# Shaping a minibinder against a Marinomonas DUF2384 protein

The target is a DUF2384 domain-containing protein from Marinomonas, and the sequence used here may be a single domain of it. The site is mostly helical, with hydrophobic side chains interspersed among charged ones. Our 94-residue minibinder meets it with helices 2 and 3.

Target sequence: MTNETAPYLKAITFCISWLADQASDEKWALSDEEVCQLLGGAPLSSWHEWKKMAKDKKQFELNQDVIDRLILLLKIHESIAMSAPSGAIYDFFKRPINHPTFEGKSAKESLLLDNSMDNLNRIMLFFRSRIF

Starting binder: MIEEFAEQLEEAIEELEDEEDEDDGDRRRRRRRFRFIASEFIDNAMELLDAIDEIMKTNPSISEKTKKILQQIKLLLYNLIVKALEFMQKLDDQ

Structure prediction before any mutation:
Amino acid sequence: MTNETAPYLKAITFCISWLADQASDEKWALSDEEVCQLLGGAPLSSWHEWKKMAKDKKQFELNQDVIDRLILLLKIHESIAMSAPSGAIYDFFKRPINHPTFEGKSAKESLLLDNSMDNLNRIMLFFRSRIF
Amino acid sequence: MIEEFAEQLEEAIEELEDEEDEDDGDRRRRRRRFRFIASEFIDNAMELLDAIDEIMKTNPSISEKTKKILQQIKLLLYNLIVKALEFMQKLDDQ
Repeated sequence: MTNETAPYLKAITFCISWLADQASDEKWALSDEEVCQLLGGAPLSSWHEWKKMAKDKKQFELNQDVIDRLILLLKIHESIAMSAPSGAIYDFFKRPINHPTFEGKSAKESLLLDNSMDNLNRIMLFFRSRIF
Repeated sequence: MIEEFAEQLEEAIEELEDEEDEDDGDRRRRRRRFRFIASEFIDNAMELLDAIDEIMKTNPSISEKTKKILQQIKLLLYNLIVKALEFMQKLDDQ
């Protein structure tokens, strides 16, 4: 481990560890395959490796698309956390969105059907618009 | 700009640690503001990281001194992003 890469490694380690925990059944309830979908079709073996490296505090790298997706997923969580009632933030990711544009789908369902960067941003912006 | 956000983040962290004797409504409004500050900071930091990467990619003739300065700015930005992420996770724990 070198000091030049330490802050980068801390950031991606946090993001991977956060998503692994966020995918748990009591939170977003995402399978490893579903996580890989949200990460742009990442290979399942890569997701397992990244989790292991993050847990063991080992050095690893992520391509920029995966980093961008991790940050967007964090922003979706934060946008929901700022707009949803306390105690319901994880449920709001999984419940149908109350807006005709989403055709009765939840954020989870929408993102698993369309994992594009545009759709990640659309979901994030929708919840952000409801904060105030 | 980025220095101002870093100061705002540090202030919010200190306010969160010193919270006491507030009604639930005031506490929720304060913590919502803190989430917004952290989220805006991460947005701005990621945009600047992208801009730095683009500058270095499209200007191969920039001096080694300038490259080192840009790399040090990137390290600072990642450090601040980590602080913001940790702060947001603290807000989730209530």

All structures and effects on binding here come from computational prediction, and none from measurement at the bench. Each step modifies the reference, meaning the best design so far, and is judged against it.

## The surface around target Glu78 and Met82

With D92M, association with the target is predicted to deteriorate. Asp92, on binder helix 3, hydrogen-bonds to target His77 but lies near target Glu78, a like charge. The methionine variant has no reliable docked position, so I can only infer that the polar contact matters more than the repulsion.

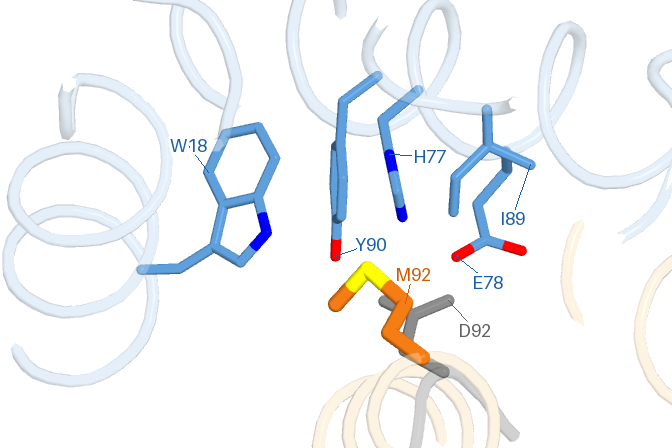
D92M, overlaid on the earlier pose near target His77 and Glu78, with the old side chain gray, the new one orange and target residues blue. Only one of the repeated predictions is pictured each time, with dashes for its possible hydrogen bonds; the text counts only contacts that most of the models share.

S39F makes for a far better binder in the prediction. Ser39, on helix 2, only grazes target Arg128, whereas phenylalanine packs against target Lys75, Met82, Met124 and Arg128. The methionines and the aliphatic stems of the basic residues plausibly form a hydrophobic seat for the ring. Binder Leu85 loses its contact with target Leu74, but S39F enters the reference.

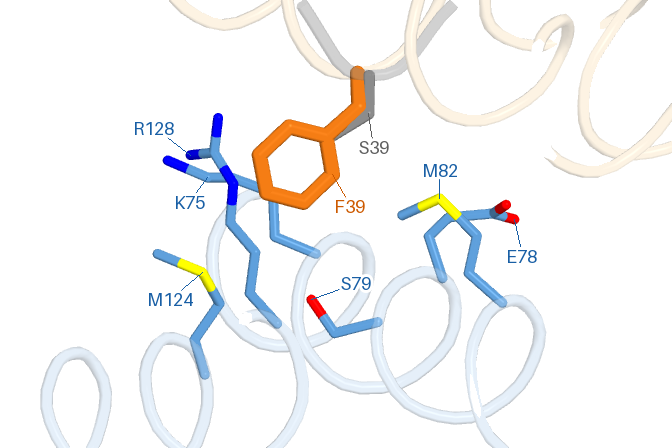
S39F among target Lys75, Met82, Met124 and Arg128.

When you put R28Y/D50Q into the binder, predicted affinity rises. Both sit on helix 2. Arg28 hardly reaches target Ser86, while tyrosine hydrogen-bonds to the backbone of target Ala84. Gln50 only brushes target Asp68, but removes the charge that Asp50 holds near it. Binder Phe36 also gains target Met82, and Leu85 regains target Leu74. Either change could be responsible, and both are carried forward.

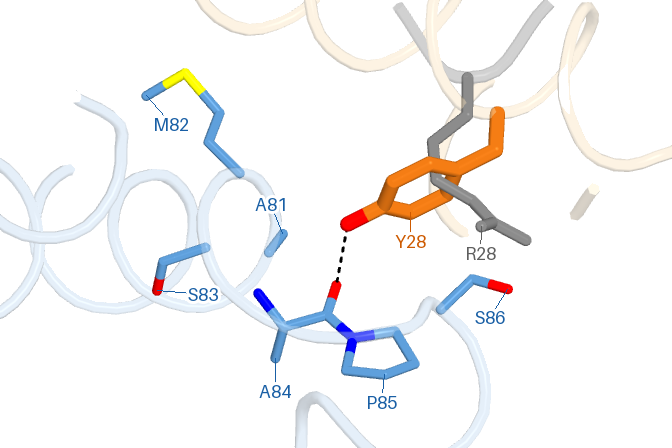
R28Y beside the target segment from Ala81 to Ser86.

## Target Ile71 and the face under helix 3

Computed affinity after M46V/M88L is much reduced. On helix 2, Met46 packs against target Ile71, which the shorter valine scarcely reaches. On helix 3, Leu88 keeps the contact that Met88 makes with target Glu78. Binder Phe39 also loses target Met124. Lost reach at position 46 is a reasonable suspect, though this step cannot separate the two changes.

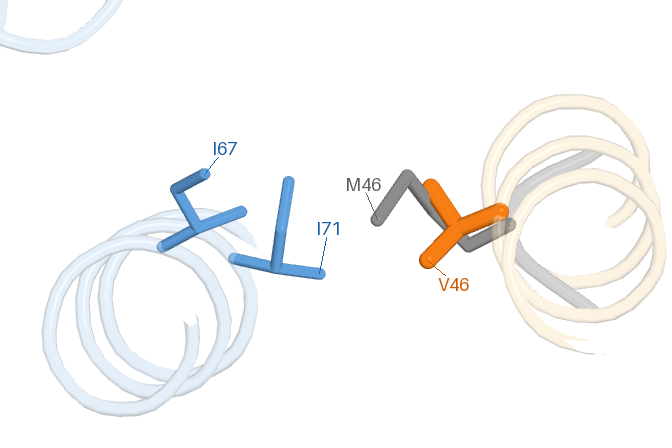
M46V near target Ile67 and Ile71.

With K74M, the modelled association deteriorates sharply. Neither lysine nor methionine at this helix 3 position touches the target consistently, so local contacts do not explain it. The losses are remote: binder Tyr28 gives up its hydrogen bond, Arg32 its packing on target Met82, and Asp92 its packing on target His77.

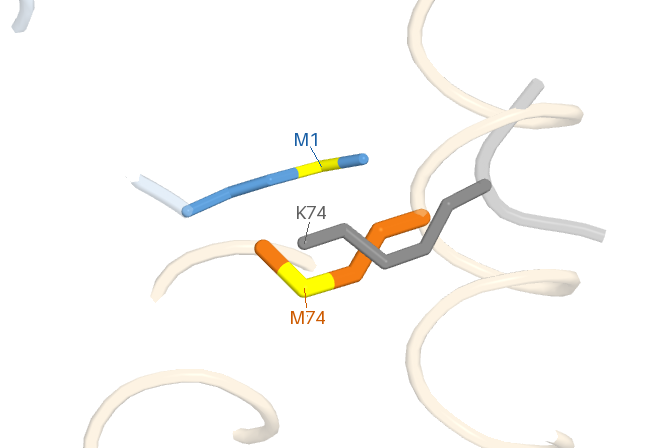
K74M with target Met1.

Y78E makes for a far worse predicted binder. Tyr78, on helix 3, lies against target Pro7 and Tyr8. Glutamate still touches both, but a carboxylate is probably a poor substitute for an aromatic face on these rings. On helix 2, Phe39 loses target Met124 and Met46 loses target Ile71, suggesting that the effect spreads across the interface.

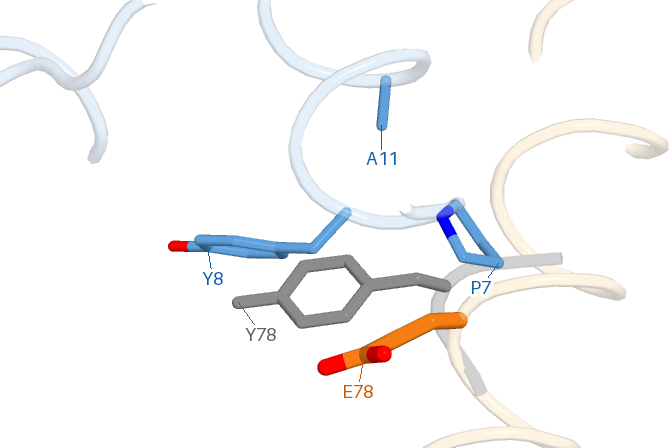
Y78E against target Pro7, Tyr8 and Ala11.

Put V82I into the binder and expected affinity falls steeply. Val82, one turn along helix 3, packs on target Lys10 and Ala11. Isoleucine keeps both and adds target Pro7, so an extra contact is no guarantee of a better fit. The helices may approach too closely here to accept another carbon.

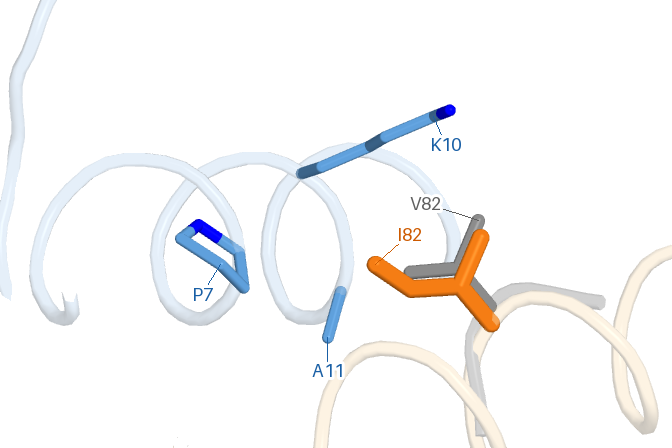
V82I beside target Pro7, Lys10 and Ala11.

## Helix 2 along target Glu78 to Ala84

Predicted affinity after R35N drops a long way. Binder Arg35 forms a salt bridge with target Glu78 and packs on target Ala81 and Met82. The short, neutral asparagine retains only Met82. Its binder neighbours suffer too: Phe36 and Phe39 leave target Met82, and Tyr28 loses its hydrogen bond. Arginine seems to supply both the charge and the length this surface needs.

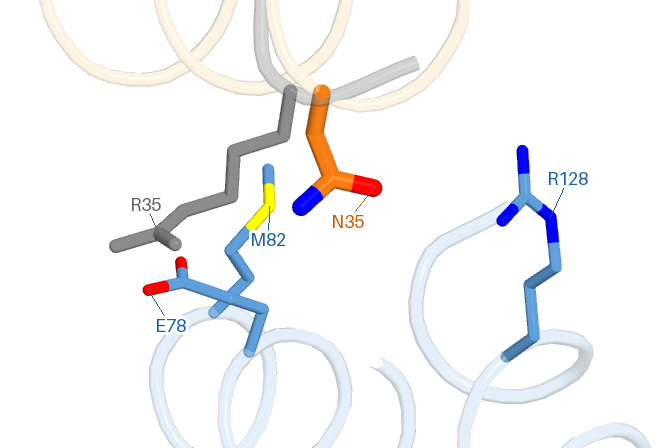
R35N near target Glu78, Met82 and Arg128, with the old binder overlaid on the new pose.

With R35H, the computed association also deteriorates, though less severely. Histidine keeps the packing on target Ala81 and Met82 and trades the Glu78 salt bridge for a hydrogen bond. Binder Met88 picks up target Trp18 and Leu74, while Tyr28 again loses its bond. Preserving part of arginine's role may explain the smaller penalty, and Arg35 stays.

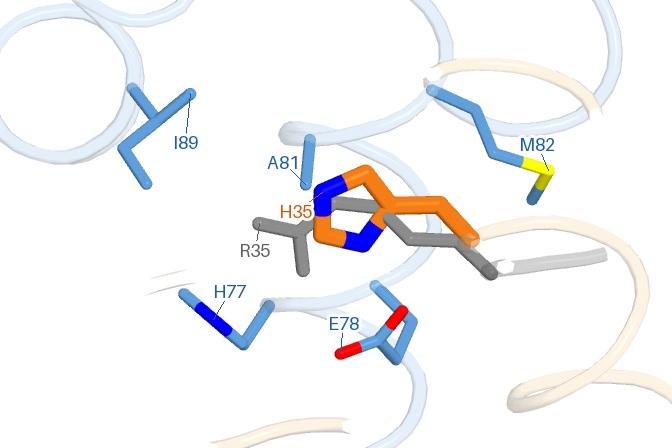
R35H with target Glu78, Ala81 and Met82.

Y28H/M56F makes for a worse binder in the model. His28 has no lasting target contact, so the tyrosine's hydrogen bond to the target Ala84 backbone is gone. Position 56, at the far end of helix 2, stays off the target as either residue. The missing bond is the visible difference, but an indirect effect of Phe56 cannot be excluded.

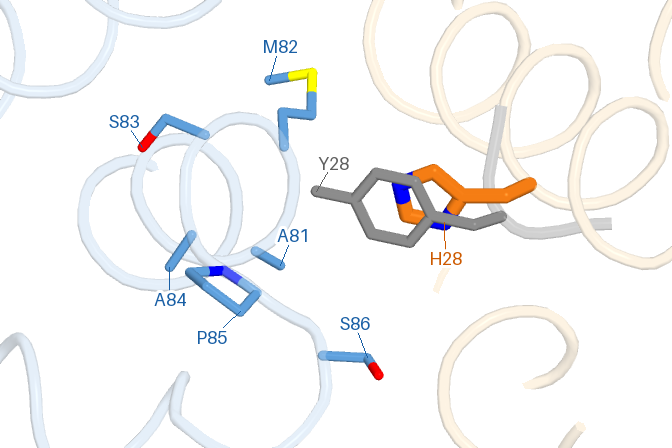
Y28H alongside target Ala81 to Ser86.

## The target's first helix and the Arg128 patch

When E40A/L75F goes into the binder, predicted affinity falls. Alanine removes the salt bridge between Glu40, on helix 2, and target Arg128. On helix 3, Leu75 packs on target Thr5 and Pro7, while phenylalanine keeps only Pro7. Binder Leu85 also trades target Leu74 for Ala11. Each change gives something up, so the cost cannot be assigned to one.

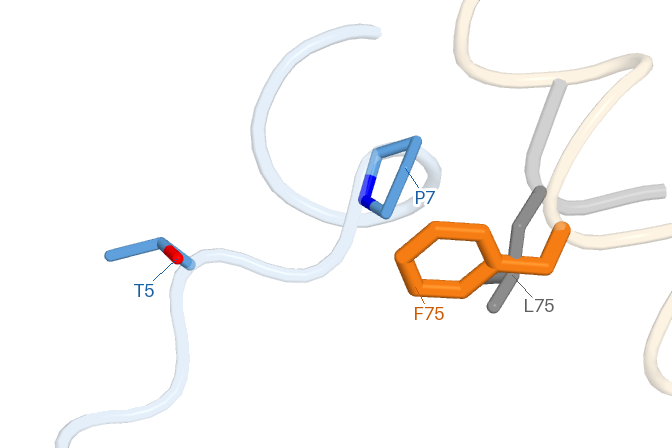
L75F next to target Thr5 and Pro7.

Modelled affinity after V82A is greatly reduced. The variant has no dependable pose, so its contacts cannot be read. Alanine presumably leaves a gap where valine meets target Lys10 and Ala11. With isoleucine also disfavoured, this position appears to have a narrow tolerance for size.

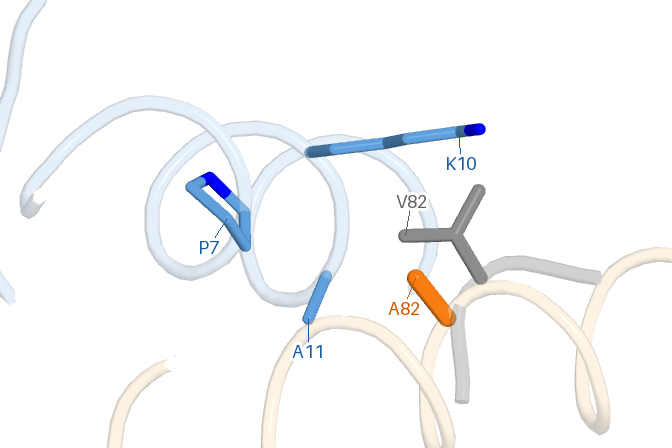
V82A facing target Pro7, Lys10 and Ala11.

With F39S, predicted association deteriorates markedly. In this reference the ring touches target Lys75, Glu78, Met82, Met124 and Arg128, and the restored serine offers only a hydrogen bond to Arg128. Binder Asp43 gains a salt bridge to that arginine and Tyr28 gains target Ser86, while Asp92 loses packing on target His77. The polar gains evidently cannot replace the buried ring.

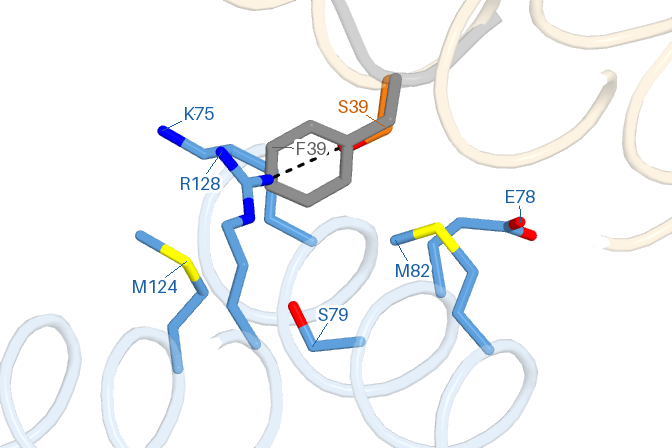
F39S amid target Lys75, Glu78, Met82, Met124 and Arg128.

F39E/Q89R makes for a much worse computed binder. The reference has Phe39 in its hydrophobic seat and Gln89, on helix 3, against target Phe14; the variant cannot be placed with confidence. Glutamate might seem suited to target Lys75 and Arg128, but it would also face two methionines and Glu78. Losing the ring fits the serine result, although Arg89 may contribute.

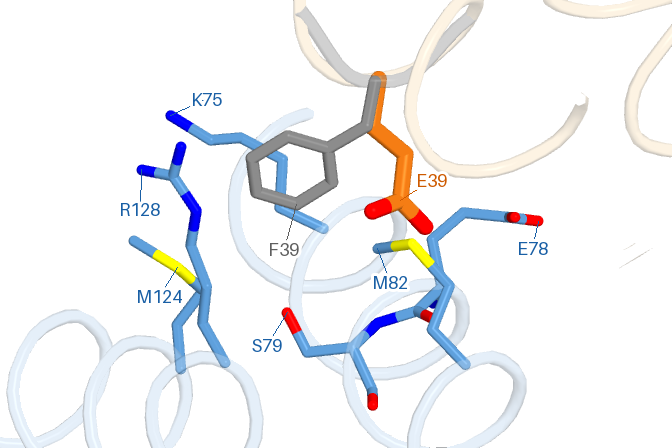
F39E, overlaid on the earlier pose, among target Lys75, Glu78, Met82, Met124 and Arg128.

## The middle of helix 2 and target Ile71

Put I42L into the binder and expected affinity rises. Both side chains pack on target Ile71, so the contacts do not account for the gain. Leucine generally favours helices more than the beta-branched isoleucine does, and its shape may fit better here. Leu42 joins the reference.

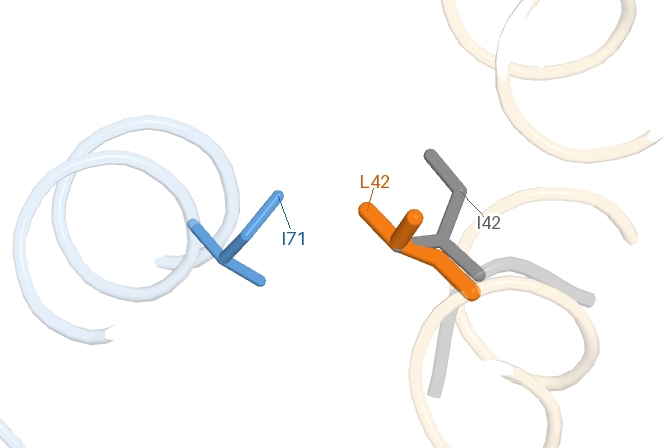
I42L against target Ile71.

Predicted affinity after A38M is reduced. Binder position 38 makes no persistent target contact as alanine or methionine, leaving no direct explanation. The larger side chain might disturb the binder's own packing.

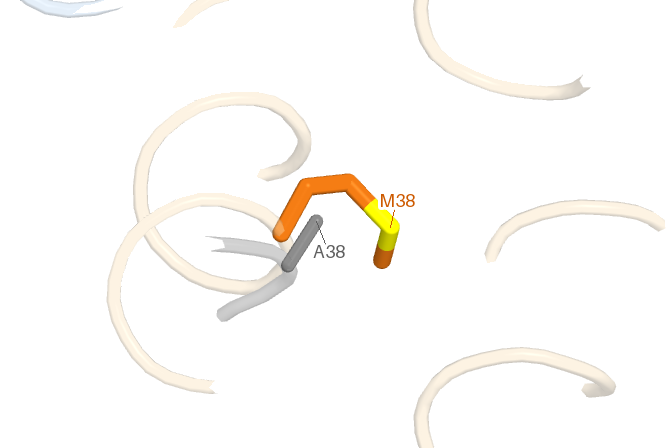
A38M, with no target residue near enough to be drawn.

With M46G, the modelled association deteriorates. Glycine leaves only a glancing contact where Met46 packs on target Ile71, and it tends to destabilise helices. Binder Gln50 gains packing on target Asp68 and Met88 on target Leu74, while Asp92 loses packing on target His77. As with the valine variant, the result is consistent with a need for reach at position 46.

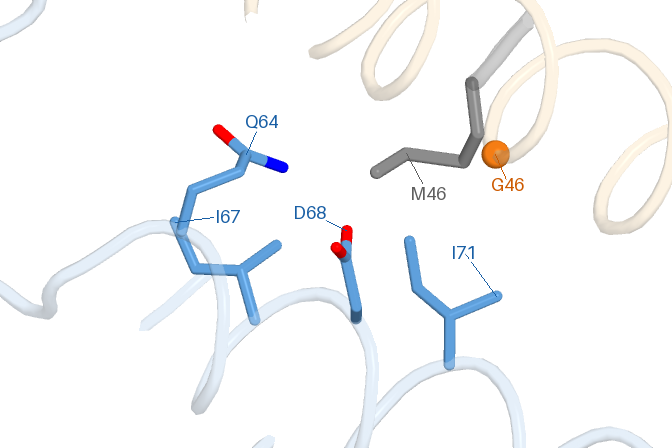
M46G near target Gln64, Ile67, Asp68 and Ile71.

## What this target wants

The best design carries R28Y/S39F/I42L/D50Q and is predicted to bind far better than the starting binder, with a confidently modelled interface.

Final binder: MIEEFAEQLEEAIEELEDEEDEDDGDRYRRRRRFRFIAFEFLDNAMELLQAIDEIMKTNPSISEKTKKILQQIKLLLYNLIVKALEFMQKLDDQ

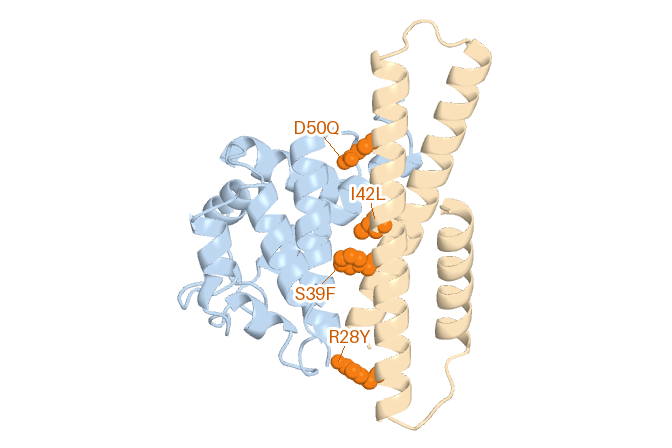
The final complex, with the target pale blue, the binder pale orange and side chains that differ from the start as orange spheres.

On binder helix 2, the predictions most clearly favour phenylalanine at 39, seated among target Lys75, Met82, Met124 and Arg128. They also favour arginine at 35 for target Glu78, and leucine at 42 with a long hydrophobic residue at 46 over target Ile71. Support for Glu40, Tyr28 and Gln50 comes only from paired changes. In the final model Glu40 pairs with target Arg128 and Gln50 hydrogen-bonds to target Asp68, but Tyr28 no longer shows its backbone bond.

On helix 3, the predictions favour an aromatic ring at 78 against target Pro7 and Tyr8, a valine-sized residue at 82 against target Lys10 and Ala11, and aspartate at 92 for target His77.

They disfavour small or acidic residues at 39, glutamate at 78, shorter side chains at 35 and 46, and resizing Val82. They also caution against treating positions with little contact as free: methionine at either 38 or 74 lowers predicted affinity, and Lys74 packs on target Met1 in the final model.